Target, a DUF3788 family protein from Bacteria candidate phyla: MKSEDPTKLITGLINFIRFAYSPEEKTKESKEGEKTIFFRKGGKSLCYIETKNGVYTVTVVIGASLNEKVQQADISLKAKDIFKKAKQFHDGKWLFFEIKTNRDIDDVKSLLAIKRPLRKK

Starting design, a 74-residue minibinder: NEEEEEEEKTISLEDIEDAILEVVGDFTSPEALDAAIAAIIKAEEAEKNQELSEEDIDFIFFRAYRKWFRYFNQ

The two are predicted to dock like this:
């Protein structure tokens, strides 16, 4: 029936980010084999994707100038709650998403498009 | 054969991260945490006479904020 495999979801997200944004990326790996990929474009972070014990977390930083756009975005109630509760740091709100479903991926993609709009054809 | 290569007069990102992660729970405000991270980075850059890249600095902040979030949302 439903098969929302987090590994397939995150692989799909990584492929999307590479295709849509052609970002710079770096990977760091811990001694325990945990991996973090961080994507950057134009000197700014796009997101961080971390893997620990089969759990995938995507981190997106939303600058204060984008708060209204996120509040108006068509994203899930889960994502809006994460945004509402997120603490404001010097460079913005840091949103942490544990990836479990396709909805989580769609929310992340929407936030990335707010940070760095995709061009329309 | 001696495989213990003495290492570096270079900045160790793991050492900076470890130092920050040990104290991250002591800071209850984002401003205090930001200042502490910046101070640790500046001290290490001065000690090693080396500057970290923006990418490495961003990653250090990422690790610190992830741990800080866990401390205050558990």
């Amino acid at each position: 029936m439903k098969s929302e495999d987090p590994t397939k979801l995150i692989t799909g997200l990584i492929n999307f980010i590479r295709f849509a944004y052609s970002p710079e990326e770096k990977t760091k790996e811990s001694k325990e084999g945990e991996k973090t990929i961080f994507f950057r474009k134009g000197g700014k972070s796009l997101c961080y994707i971390e893997t620990k014990n089969g759990v995938y977390t995507v981190t997106v930083v939303i600058g204060a100038s984008l708060n209204e756009k996120v509040q108006q975005a068509d994203i899930s109630l889960k994502a809006k709650d994460i945004f509402k509760k997120a603490k404001q740091f010097h460079d913005g709100k840091w949103l942490f998403f544990e990836i479990k479903t396709n909805r989580d991926i769609d929310d992340v993609k929407s936030l990335l498009a707010i940070k760095r709009p995709l061009r329309k054809k | 054969n001696e495989e213990e290569e003495e290492e570096e007069k270079t900045i160790s990102l793991e050492d900076i991260e470890d130092a920050i992660l040990e104290v991250v729970g002591d800071f209850t405000s984002p401003e205090a945490l930001d200042a502490a991270i910046a101070a640790i980075i500046k001290a290490e850059e001065a000690e090693k006479n080396q500057e970290l890249s923006e990418e490495d600095i961003d990653f250090i902040f990422f690790r610190a904020y992830r741990k800080w979030f866990r401390y205050f949302n558990q």

The site was a sheet surface carrying target F38, Y48, W94 and F96, bordered by charged residues and a loop containing F89 and H90. The binder laid helix 4 across the sheet, while helix 3 met the loop. All structures and binding effects described here were computed, and none was measured. Each trial was compared with its parent, the best design up to that point.

In trial 1, the P30F/Y65M variant was predicted to be a weaker binder than the parent. Binder P30 and Y65 had both rested against target F89, with Y65 also touching target W94 and hydrogen bonding to H90. The variant could not be placed reliably, so a lost grip on this loop was only an inference.

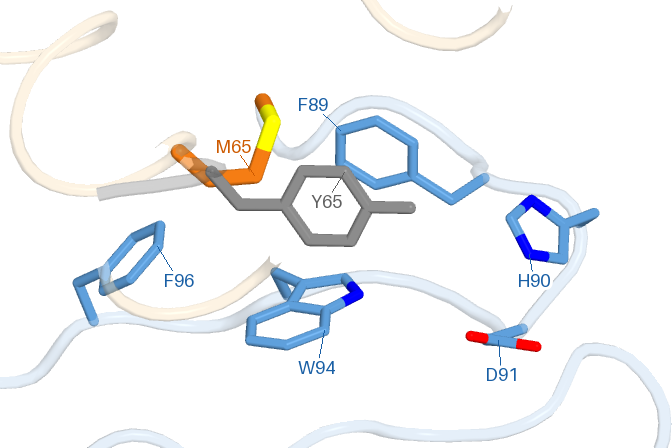
Y65M near target F89, H90 and W94, with the old side chain gray, the new one orange and target residues blue. Throughout, dashed lines are the polar contacts of just the one model drawn; only those that persist from model to model count as bonds in the text.

In trial 2, the computed binding call for F59W/W68H was a gain, and both were kept. Binder W59 retained contact with target K28 and T36 but not F38, while H68 only grazed target K87 and F89, where tryptophan had packed. These thinner contacts did not explain the gain, though a new salt bridge from binder E14 to target K31 may have helped.

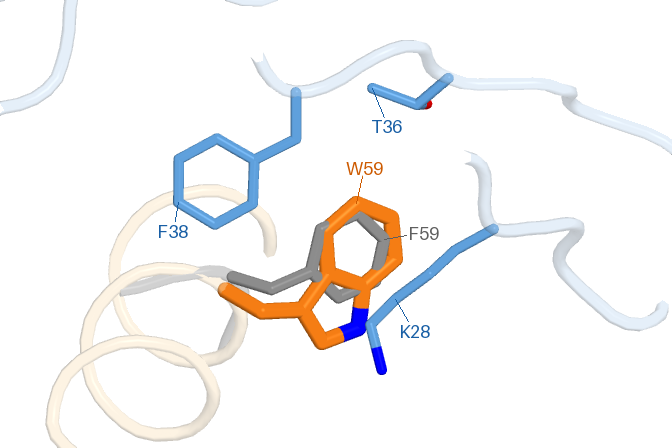
F59W beside target K28, T36 and F38.

When D58G, F61K and F62L were introduced in trial 3, the modelled complex was tighter, and it became the parent. Binder G58 gave up a salt bridge to target R40 and lay lightly against Y48 and W94. Binder K61 traded packing against target H90 for a salt bridge to D91 and contact with W94. Binder L62 kept target Y48, T59 and W94 while releasing T36 and E50. Smaller side chains may have let the helix settle better, though the new charge pair could also account for the gain.

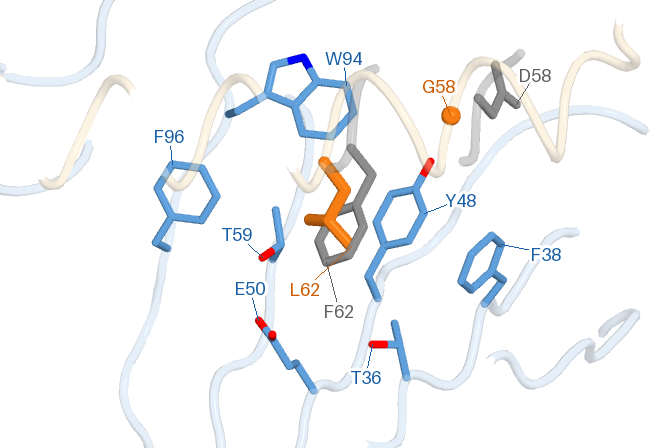
F62L and D58G against target F38, Y48, T59 and W94.

In trial 4, the P30M/R66N variant's predicted affinity decreased sharply. Binder P30 had touched target K87 and F89, and binder R66 had paired with target E50 while lying against F96. Asparagine lacks arginine's reach and charge, a plausible cost, but there was no dependable pose to confirm it.

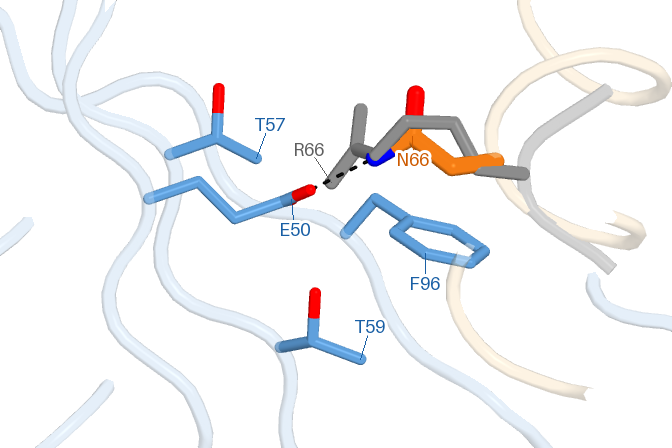
R66N near target E50, T57 and F96.

In trial 5, the E55L/R63Y variant was expected to bind more weakly than the parent. Binder L55 added target F38 to its contact with K26, but binder Y63 lost arginine's salt bridges to target E34 and E50. Bridges to target K28 and K31 also disappeared, so lost charge pairing may have outweighed the added packing.

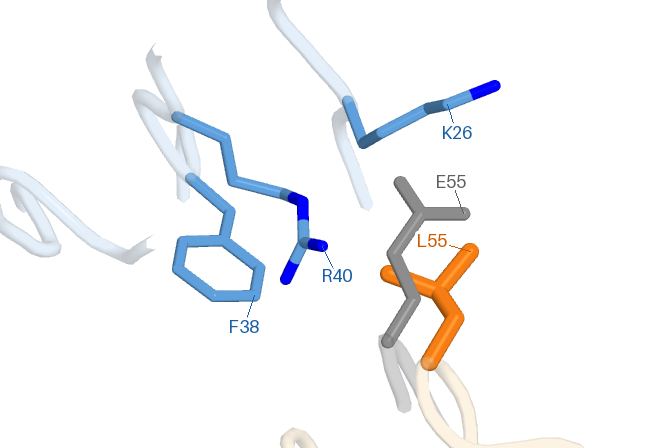
E55L beside target K26, F38 and R40.

In trial 6, the predicted call for E54D/E55I was a gain, and both were carried forward. The shorter binder D54 lost a salt bridge to target R40 in this model. Binder I55 packed against target K26, F38 and R40, where glutamate had reached only K26. A branched hydrocarbon probably suited this patch, formed by an aromatic ring and the nonpolar stems of two basic residues.

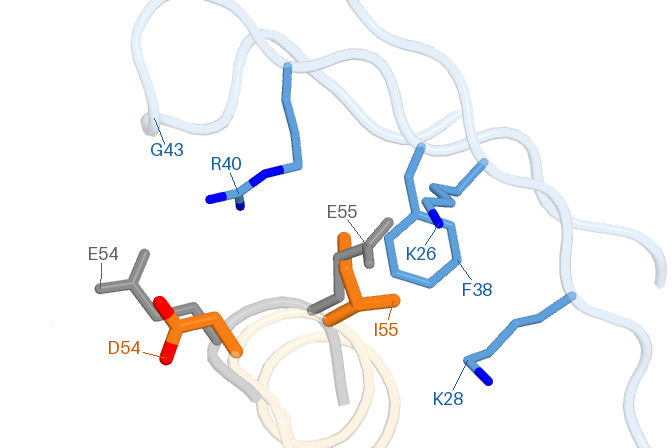
E55I and E54D near target K26, F38 and R40.

With D34E, W59F and F69H in trial 7, the computed complex was tighter, giving a new parent. Binder E34 kept a hydrogen bond to the backbone of target H90 and added packing against that residue, despite approaching the like-charged D91. The restored binder F59 exchanged target E29 and S30 for K26, keeping K28, T36 and F38. Binder H69 stayed on target F96. Better reach to the loop may have helped, but no mutation was tested alone.

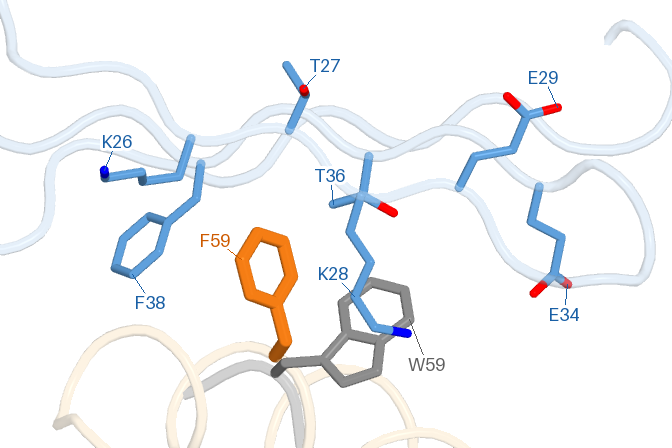
W59F among target K26, K28, T36 and F38.

In trial 8, the F27Y/E51T/R63K variant's predicted affinity was roughly maintained, and the parent stayed. Binder loop positions 27 and 51 made no lasting target contact before or after. Binder K63 preserved the salt bridge to target E34, consistent with its unchanged charge.

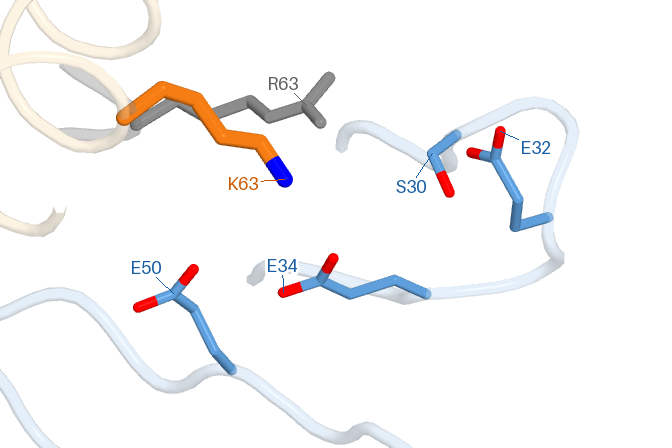
R63K near target E32, E34 and E50.

In trial 9, the I20V/I60V/R63K variant was predicted to be a far weaker binder, and its placement was uncertain. Binder R63 had paired with target E34, whereas neither isoleucine had steadily touched the target. Since R63K had been tolerated in trial 8, the smaller valines may have disturbed the binder's own packing.

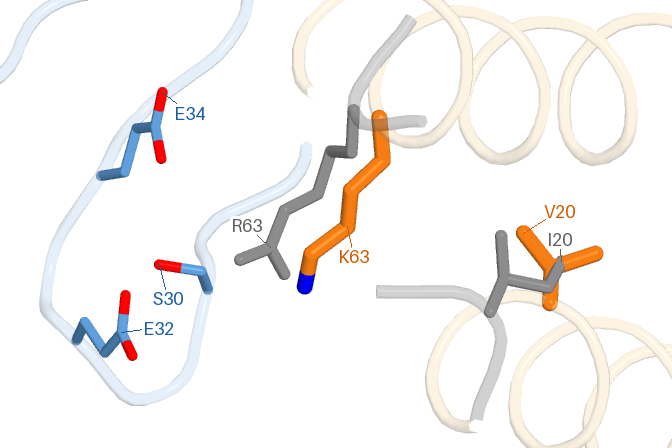
R63K and I20V with target S30, E32 and E34.

In trial 10, the computed call for K9G/R63K was a large loss. Binder position 9 had no stable target contact in either form, and binder K63 paired with target E50 instead of E34. Binder D18 lost its bridge to target K31, and binder P30 left target K87. Glycine may have destabilized helix 1, though the contacts did not establish this.

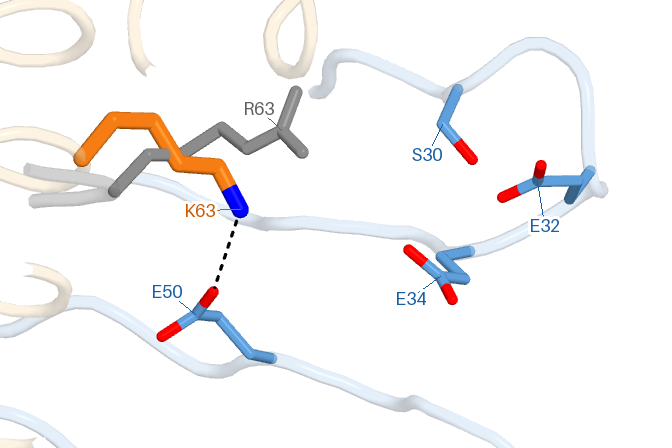
R63K beside target S30, E32, E34 and E50.

When E44R and Y71L were introduced in trial 11, the modelled complex was weaker. Neither binder position had engaged the target, and L71 still did not, but R44 brought a positive charge near target K28. Repulsion was a possible cause, along with lost contacts to target K31, R40 and K87.

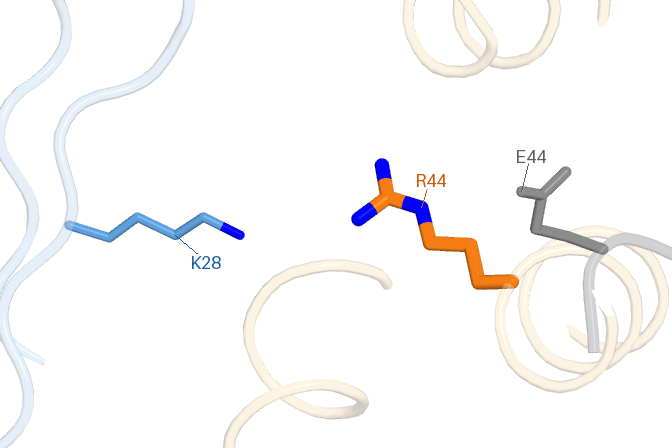
E44R near target K28.

In trial 12, the E5S/E14R/I16V variant's predicted affinity fell greatly. Binder E14 had brushed target E29, S30 and K31, whereas R14 held no contact, and binder positions 5 and 16 had none in either form. The bridge from binder D18 to target K31 vanished, perhaps because arginine made helix 2 less attractive to that lysine.

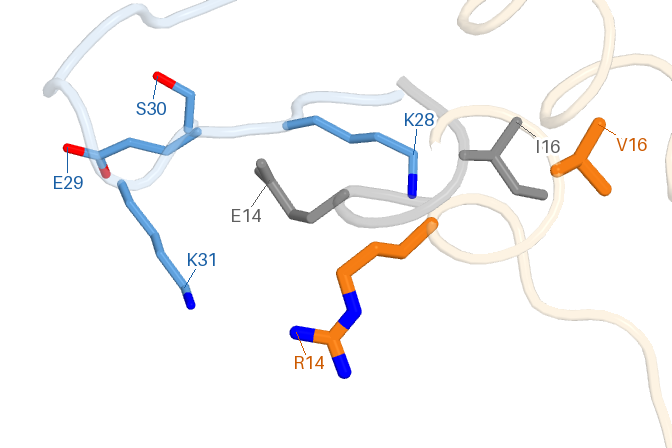
E14R and I16V with target K28, E29, S30 and K31.

In trial 13, the E14R/D15E variant was modelled as a weaker binder than the parent. Neither new side chain settled on the target, and binder D18 again lost target K31. Because D15E conserved charge, the reversal at position 14 was the likelier cause.

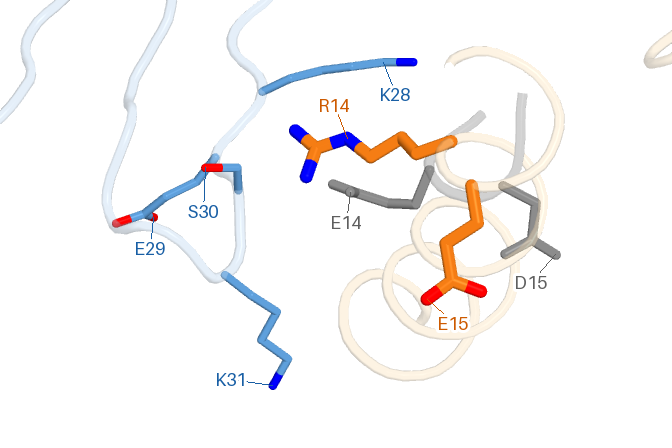
E14R and D15E with target K28, E29, S30 and K31.

In trial 14, the predicted call for E14R/I60V was a large loss. Neither new residue engaged the target, and the bridge to target K31 broke again. Binder P30 left target K87 and F89, while binder I37 and E44 met that loop, suggesting that helix 3 had shifted.

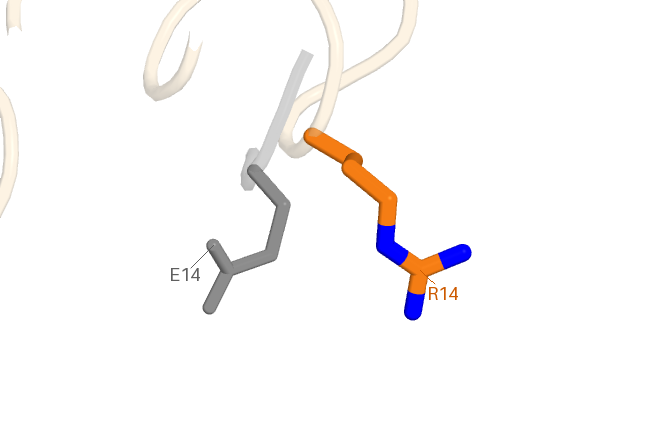
E14R, with the old binder laid onto the new pose and no target residue close enough to draw.

With E14S, E34Q and G58A in trial 15, the computed complex was much weaker. Binder S14 only skimmed target K31, and binder Q34 kept its contacts with target F89 and H90. Binder A58 packed against target F38 and Y48 but lost glycine's backbone hydrogen bond to Y48. Even a methyl group may have held the helix too far from the sheet.

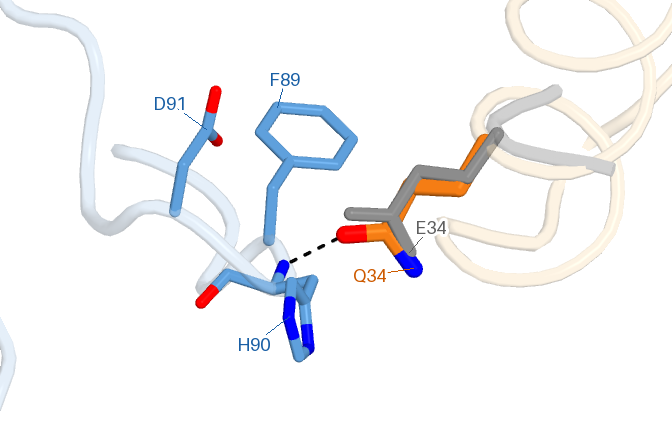
E34Q beside target F89, H90 and D91.

In trial 16, the D54E/I55E/G58D variant's predicted affinity dropped steeply. All three restored starting residues. Binder E54 bridged to target R40, as D54 did in this parent. Binder E55 paired with target K26 but lost packing against F38 and R40. Binder D58 bonded to target R40 and Y48 but sat near the acidic D91. The added salt bridges apparently could not offset poorer packing, which included binder F59 leaving target K26 and T36.

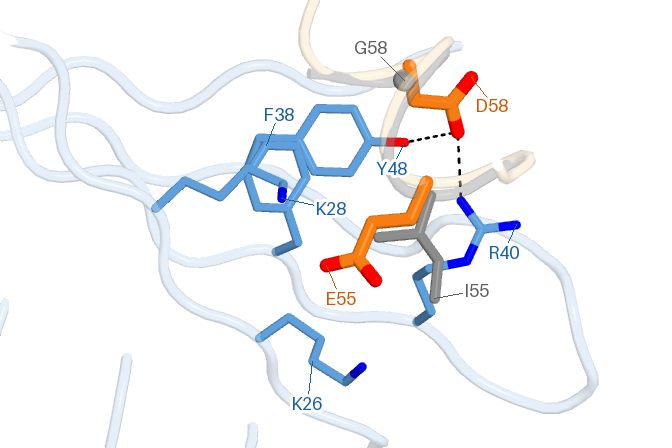
I55E and G58D among target K26, F38, R40 and Y48.

In trial 17, the E14R/I55E/R63K variant was predicted to bind more weakly than the parent. Binder R14 only grazed target K31, and binder K63 lost the bridge to target E34. Binder E55 kept isoleucine's packing partners and added a bridge to target R40, so the contacts at that position did not explain the loss.

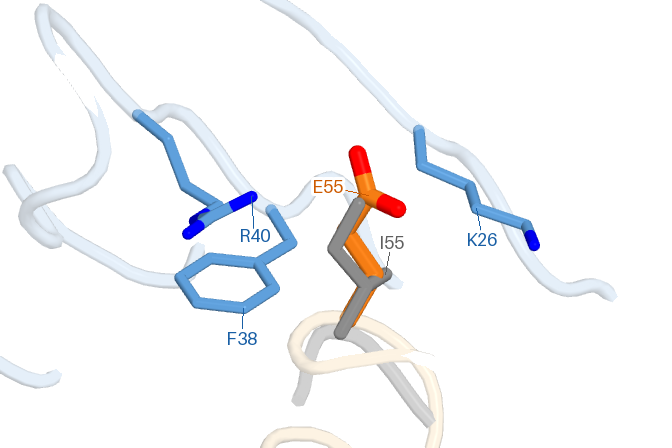
I55E beside target K26, F38 and R40.

The best design came from trial 7 and carried D34E, E54D, E55I, D58G, F61K, F62L, W68H and F69H. It was predicted to bind far better than the start, with a confidently modelled interface.

Final design: NEEEEEEEKTISLEDIEDAILEVVGDFTSPEALEAAIAAIIKAEEAEKNQELSDIDIGFIKLRAYRKHHRYFNQ

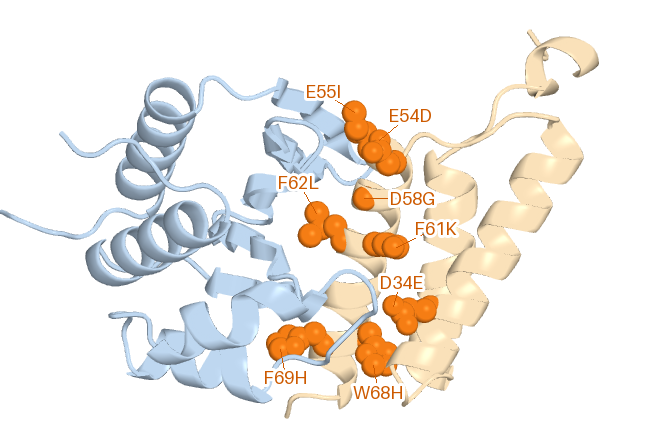
The final complex, with the target pale blue, the binder pale orange and side chains that differ from the start as orange spheres.

The predictions favored a compact, mostly nonpolar face on binder helix 4, although mutations came in groups and individual roles remained inferences. That face placed I55 and F59 around target F38, G58 against target Y48, and L62 and Y65 against target W94. Basic binder residues K61, R63 and R66 paired with target D91, E34 and E50 respectively. Binder P30, L33 and E34 held the target's F89 loop, while acidic binder E17 and D18 met target K28 and K31. The predictions disfavored designs with arginine at binder position 14 or 44, glutamate in place of I55, a side chain at 58, or uncharged replacements for R63 or R66. They also favored keeping binder P30 and Y65, and leaving helical residues such as K9, I20 and I60 untrimmed, even though those three made no steady contact with the target.